Designing a minibinder against a DUF7718 domain-containing protein

The target is a DUF7718 domain-containing protein from a Candidatus Diapherotrites archaeon.

Target sequence: MLHDNGQEGVEKTFERVVAISENDRIVLKARRVKKKITSLAIIGITNIEGREHQIVRFDMSHGFLHKDLLFEPKGGKERIFGKIDGKLVERIINETASEFEAMKRKYSRKIREGKK

Starting binder: MKIKISIERSNGEWELFADVERDDGLPMTHRFFPDSDDDDPIADEDDVEFAFENLGGSDEDIEEALRLYREKVEELQ

The predicted pose of the binder on its target:
Amino acid sequence: MLHDNGQEGVEKTFERVVAISENDRIVLKARRVKKKITSLAIIGITNIEGREHQIVRFDMSHGFLHKDLLFEPKGGKERIFGKIDGKLVERIINETASEFEAMKRKYSRKIREGKK
Amino acid sequence: MKIKISIERSNGEWELFADVERDDGLPMTHRFFPDSDDDDPIADEDDVEFAFENLGGSDEDIEEALRLYREKVEELQ
């Protein structure tokens, strides 16, 4: 239900999946009102031995987009500044795709060295 | 950009997908969620426009996507 603003329009959900390889993909889930993105998550996922692992996550909370590197000792958190629009989303997807193998290698190394 | 639109009814809900070959060659699937459970089968045309504007689609890509969408909606009637 939309918060008490009946003039803003209807909130709509959309999802995207970008295939990187047989076992690797980027998943996006978002909500919008008209042309404004109101909720956003972008997740890099790799399948290792039948189990899905998130290796990077972008997540909109409290009105800000945060990047979380799930292979870093401290969680690798970073706040991303700027207008959250389709151009930023496409840039994130392109960069995540180009960096995917490097992140996957770091994630796999962390798993082998013991969780975290 | 190569575009395919699919509309299906499953478990009492409409499932609308656009399958796209991105300019970088990576395949992408975009899923639309309809606003309501009513008799009209659909995501609105502005959902289609929004999706392809966000893919960097040209006006021609957007018009092709809308044409394919309308064609699929017509098949359901």

All structures and binding changes here are computed predictions, not measurements.

Step 1. Binding after P27G, R31K and D35I is predicted to be much weaker. The binder's P27 makes a backbone hydrogen bond with target A19, which the more flexible glycine loses. K31 keeps the backbone bond to target E15, while I35 trades a salt bridge with target K12 for contact with V10. Lost pairing and lost charge attraction may both contribute. The starting design remains the incumbent.

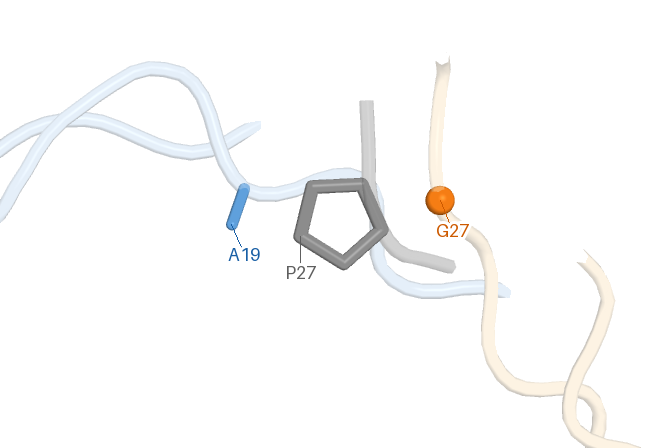
P27G beside target A19, with the old side chain in gray, the new in orange and target residues in blue. The close-ups each come from a single predicted structure, whose polar contacts are dashed; the description keeps to bonds found in a majority of the models.

Step 2. The binder receives R22T, D46N and N54L, and the predicted outcome is a steep decline. The model cannot place this variant reliably. In the incumbent, R22 and D46 form salt bridges with target E90 and R32, and N54 hydrogen-bonds to the backbone of target G86. The replacements remove both charges and the amide, a plausible cost.

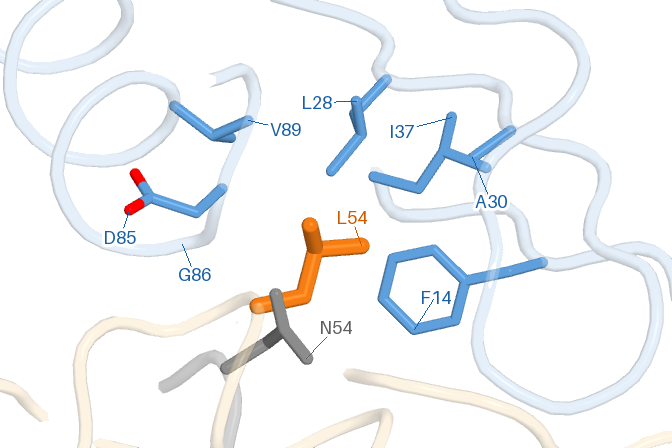
N54L with target residues including I37, G86 and V89.

Step 3. With E13K, F50W and L76V, predicted engagement with the target intensifies. F50, on the binder's first helix, lies against target F14, R32 and K35; the larger tryptophan keeps these and reaches I37. Binder N54 also gains a hydrogen bond to target R16, though R22 and P27 lose some contact. Broader coverage by the indole is a reasonable explanation, since binder positions 13 and 76 make no lasting target contact, but it is not tested alone. All three mutations enter the new incumbent.

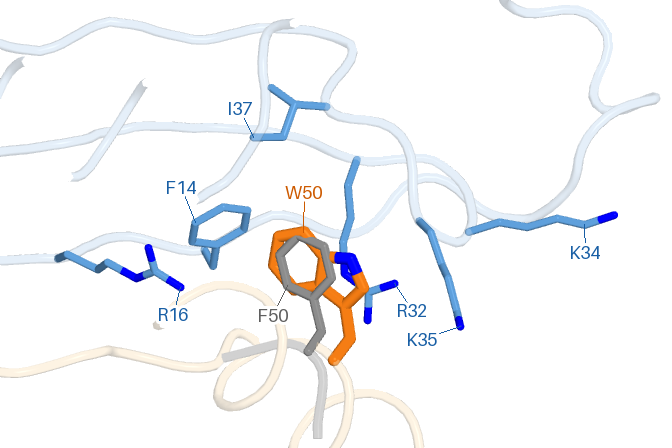
F50W among target F14, R32, K35 and I37.

Step 4. Next come F33L, D39S and L55M. This binder is predicted to bind about as strongly as the incumbent. Like phenylalanine, L33 lies along target T13, F14 and E15, and it adds a backbone bond to T13. M55 preserves contact with target R16, and S39 stays clear of the target. Binder R31 gains a salt bridge to E15 while D44 loses one to K12, so the changes may cancel. The incumbent stays.

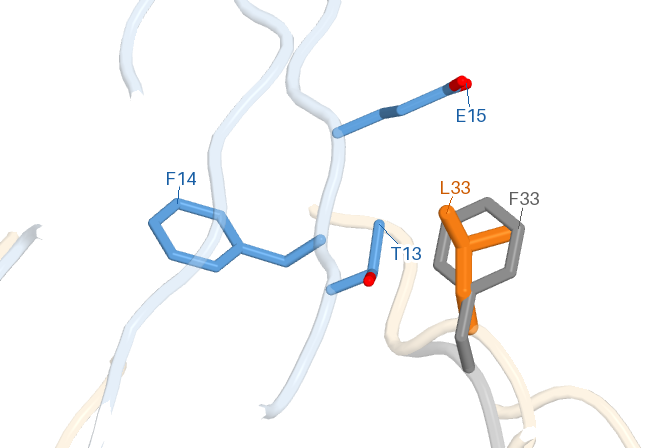
F33L beside target T13, F14 and E15.

Step 5. For F33L, S36A and L55M, the binding outlook is likely neutral. The bond from L33 to target T13 and the bridge from R31 to target E15 reappear, and W50 hydrogen-bonds to the backbone of target K35. M55 only grazes target R16 and E90, and A36 makes no steady contact. Extra bonds need not improve a prediction, and nothing is carried forward.

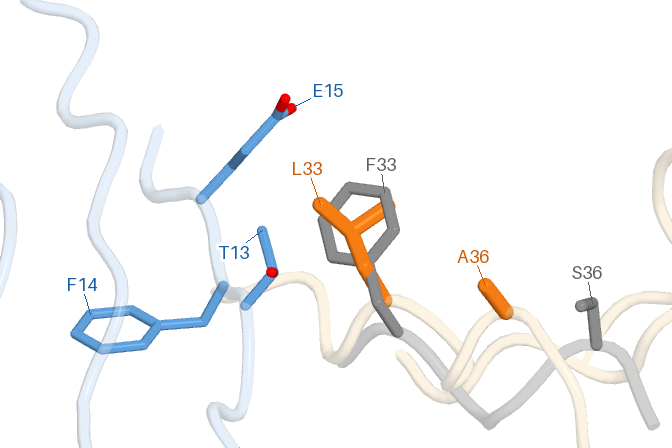
F33L and S36A, with target T13, F14 and E15.

Step 6. Binding after R22E, L26Q and E53Q is predicted to be far weaker, with no dependable bound arrangement. R22E puts a negative charge where arginine pairs with target E90. L26Q makes the partner of target V18 polar, and E53Q removes the charge that pairs with target K35. Each could be costly.

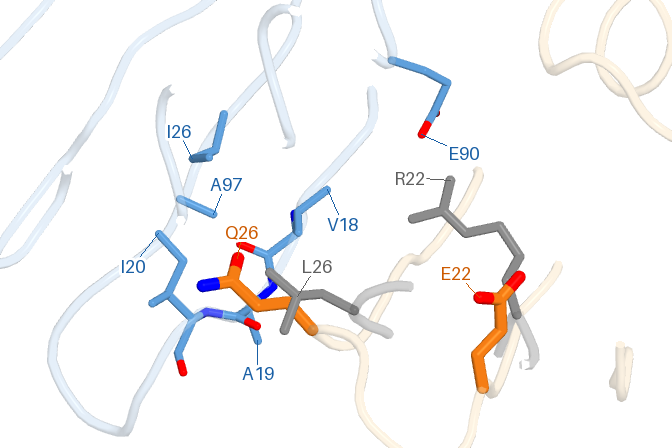
L26Q and R22E, laid onto the earlier design's pose, near target V18, I20 and E90.

Step 7. The binder receives L26Y, P27L and T29Y, and the predicted outcome is a large decline. Y26 extends from target V18 to I20 and A97. L27 and Y29 keep the backbone bonds to target A19 and V17, and Y29 also rests against V17. Contact increases, so the interface does not explain this result.

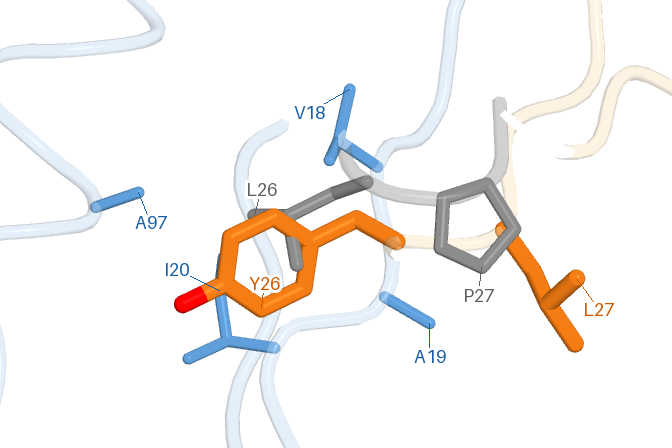
L26Y and P27L near target V18, A19, I20 and A97.

Step 8. With H30R, F33V and D44P, engagement likely fades sharply, and no reliable complex emerges. H30, on the binder's third strand, touches target F14 and hydrogen-bonds to R16, so arginine here may be repelled. Valine offers less surface to target T13 through E15, and proline cannot replace D44's salt bridge with target K12.

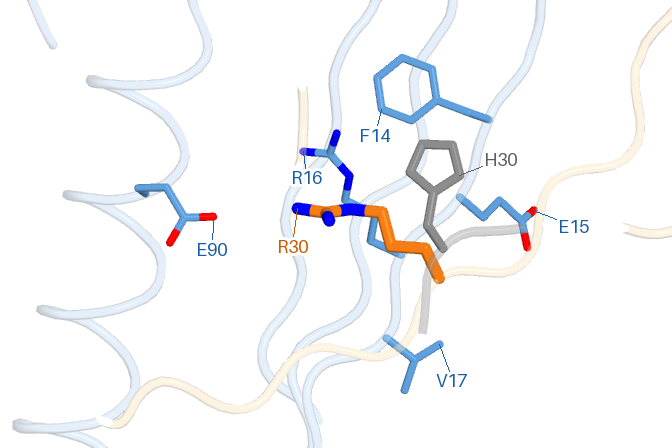
H30R, laid onto the earlier design's pose, near target F14 and R16.

Step 9. Next come H30L, F33Y and D44V. This binder is predicted to bind far more weakly than the incumbent. L30 still touches target R16 but loses the hydrogen bond and the contact with F14. Y33 hydrogen-bonds to target E15 but also leaves F14, and V44 only brushes target K12. Binder A51, N54 and L55 lose their hold on R16 too, suggesting that the arrangement around this arginine matters.

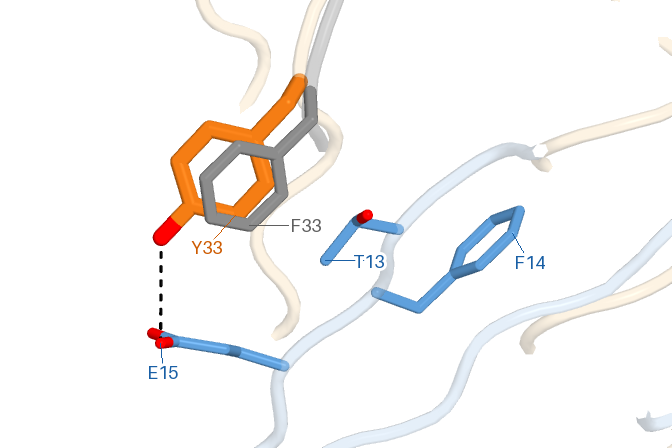
F33Y beside target T13, F14 and E15.

Step 10. For L26W, D47Q and W50M, the binding outlook is likely very negative, and the binder's placement is uncertain. Neutral glutamine cannot reproduce D47's salt bridges with target K12 and R32. Methionine lacks the broad ring that covers target F14 and I37, and W26 adds bulk where leucine meets target V18. Their separate effects are unknown.

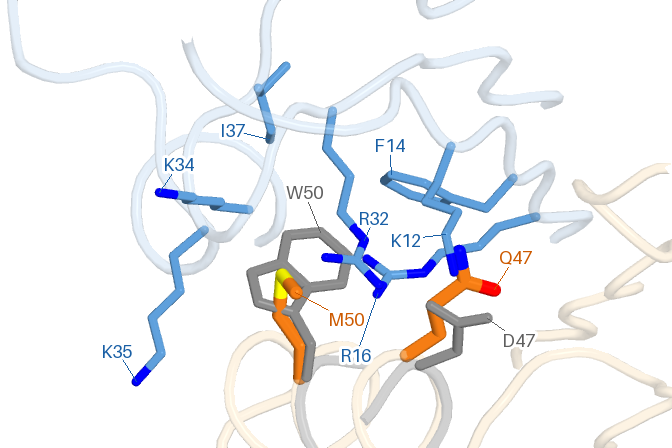
W50M and D47Q, laid onto the earlier design's pose, near target K12, F14, R32 and I37.

Step 11. Binding after T29V, H30D and W50Y is predicted to be much weaker, and the binder shifts on the target. D30 forms a salt bridge with target R16, but V29 loses the backbone bond to V17. Y50 lies against target R32, K34 and K35, leaving F14 and I37. Binder positions 30 and 33 also leave F14, a loss of nonpolar contact that the new bridge apparently cannot offset.

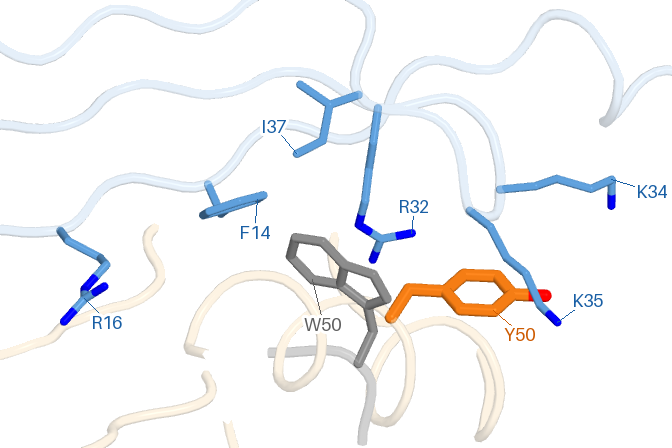
W50Y among target F14, R32, K34, K35 and I37.

Step 12. The binder receives R31L, N54F and L55M, and the predicted outcome is a decline. F54 gives up the hydrogen bond to target R16 and reaches I37, D85, G86 and V89, while M55 stays against R16. L31 touches target F14 and R16 but loses the backbone bond to E15, and binder M28 leaves R16 and V18. Disturbed strand pairing may outweigh the added hydrophobic contact.

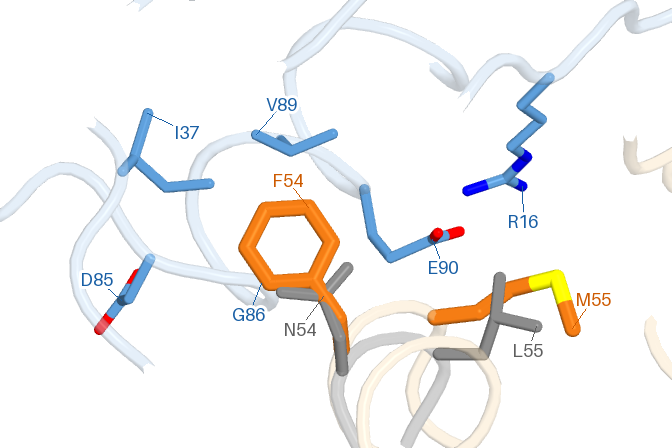
N54F and L55M near target R16, I37, G86 and V89.

Step 13. With R31F, F33L and W50F, engagement likely fades greatly, and the model finds no trustworthy complex. F33L is tolerated in steps 4 and 5, and F50 binds in the starting model. Suspicion therefore falls on F31, at the position paired with target E15, or on the combination.

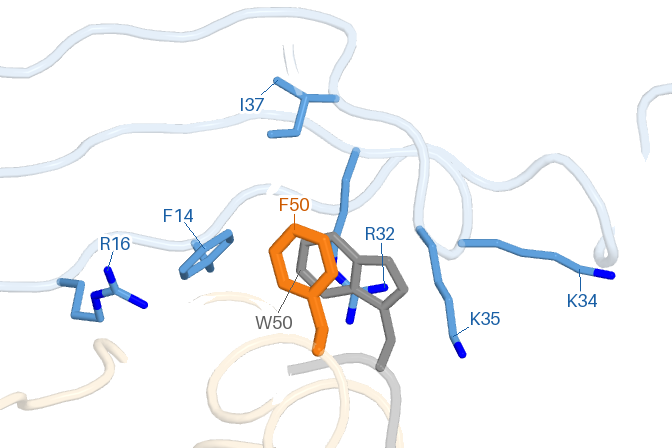
W50F with target F14, R32, K35 and I37.

Step 14. Next come E21S, L26K and M28Y. This binder is predicted to bind much more weakly than the incumbent. S21 has no lasting target contact, K26 still touches target V18, and Y28 still meets R16 and V18. However, binder H30 and A51 lose hydrogen bonds to R16, and E53 loses its bridge to target K35. The bulkier tyrosine may disturb the surroundings of R16.

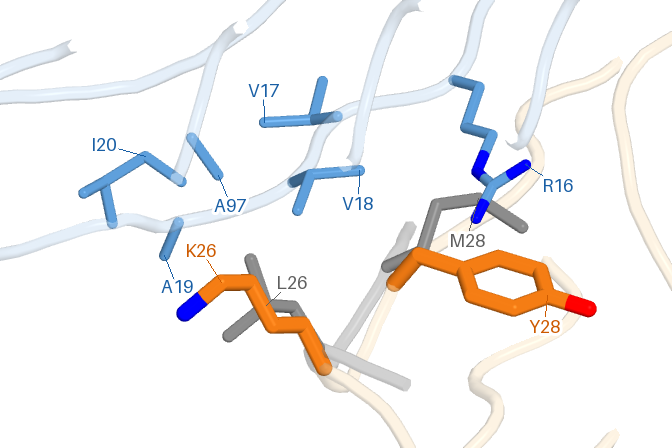
L26K and M28Y near target R16, V18 and I20.

Step 15. For T29S, F33W and L55M, the binding outlook is likely strongly negative. S29 keeps the backbone bond to target V17, and W33 keeps contact with T13 through E15. M55 only skims target R16, and binder N54 switches its hydrogen bond from R16 to G86. These modest differences do not readily explain so large a drop.

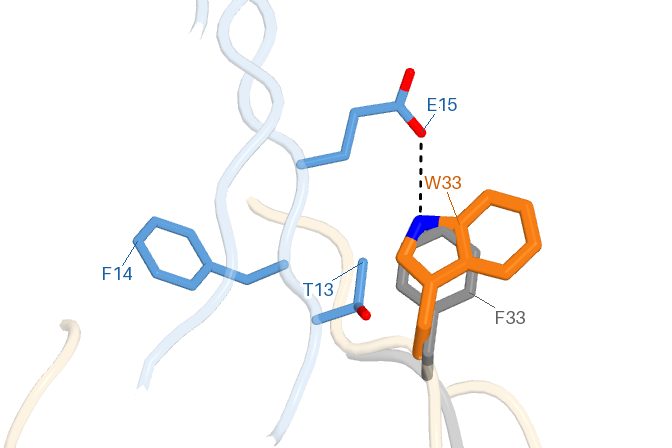
F33W beside target T13, F14 and E15.

Step 16. Binding after F33L, L55M and Y69R is predicted to be stronger. L33 adds its backbone bond to target T13, and M55 rests against R16. Binder R31 bridges to target E15 and W50 bonds to the K35 backbone, while D44, A51 and E53 lose polar contacts. Steps 4 and 5 share F33L and L55M without a gain, which points toward Y69R. Yet R69, on the binder's second helix, makes no steady target contact, so any effect is presumably indirect. All three mutations enter the new incumbent.

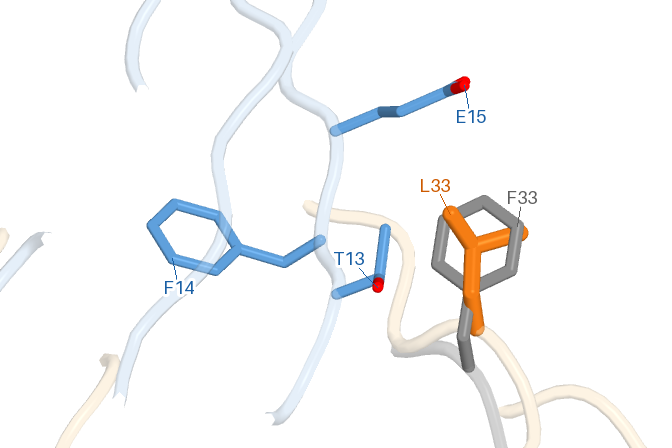
F33L with target T13, F14 and E15.

Step 17. The binder receives M28N, D35A and A51V, and the predicted outcome is a severe decline. N28 hydrogen-bonds to target R16 but loses methionine's contact with V18. V51 reaches target F14, while binder H30 and L33 leave it and H30 loses its bond to R16. Valine may be crowding them out. Binder position 35 stays peripheral, and the incumbent stands.

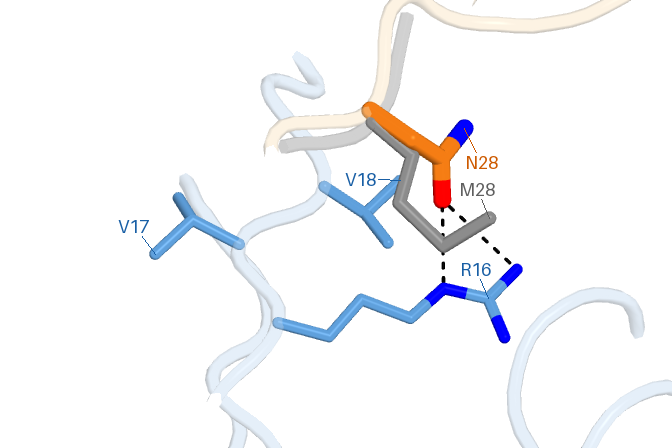
M28N beside target R16, V17 and V18.

The best design overall comes from step 16 and carries E13K, F33L, F50W, L55M, Y69R and L76V. It is predicted to bind far better than the start, with a confidently modelled interface.

Final binder: MKIKISIERSNGKWELFADVERDDGLPMTHRFLPDSDDDDPIADEDDVEWAFENMGGSDEDIEEALRLRREKVEEVQ

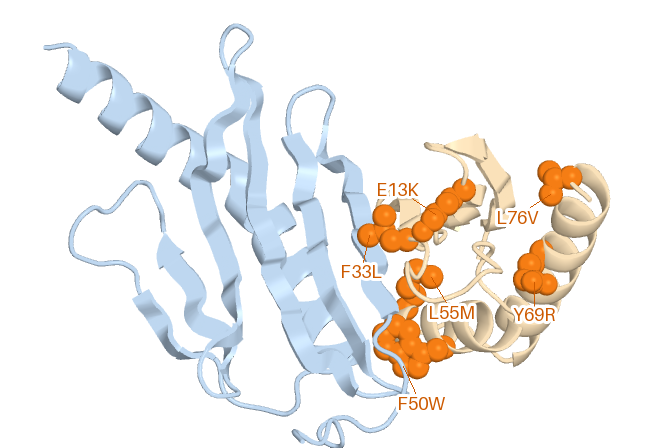
The final complex, with the target in pale blue, the binder in pale orange and side chains that differ from the start as orange spheres.

The predictions favor a binder that pairs edge-on with the target's strand, joining the backbones of binder P27, T29, R31 and L33 to target A19, V17, E15 and T13. They favor nonpolar side chains over target V18 and I20, supplied by L26 and M28, and a broad tryptophan at position 50 covering target F14 and I37. Around target R16, they favor the hydrogen-bonding H30 and N54, flanked by M28 and M55. The favored charges are complementary: acidic D47 for target K12 and R32, and basic R31 for target E15.

The predictions disfavor combinations that break the strand pairing, pull H30 away from target F14 and R16, or put hydrophobic residues at binder position 31. Bulkier aromatics at binder positions 26, 28, 29 and 33 also appear only in poorer variants. Because mutations always come in groups, these preferences remain inferences.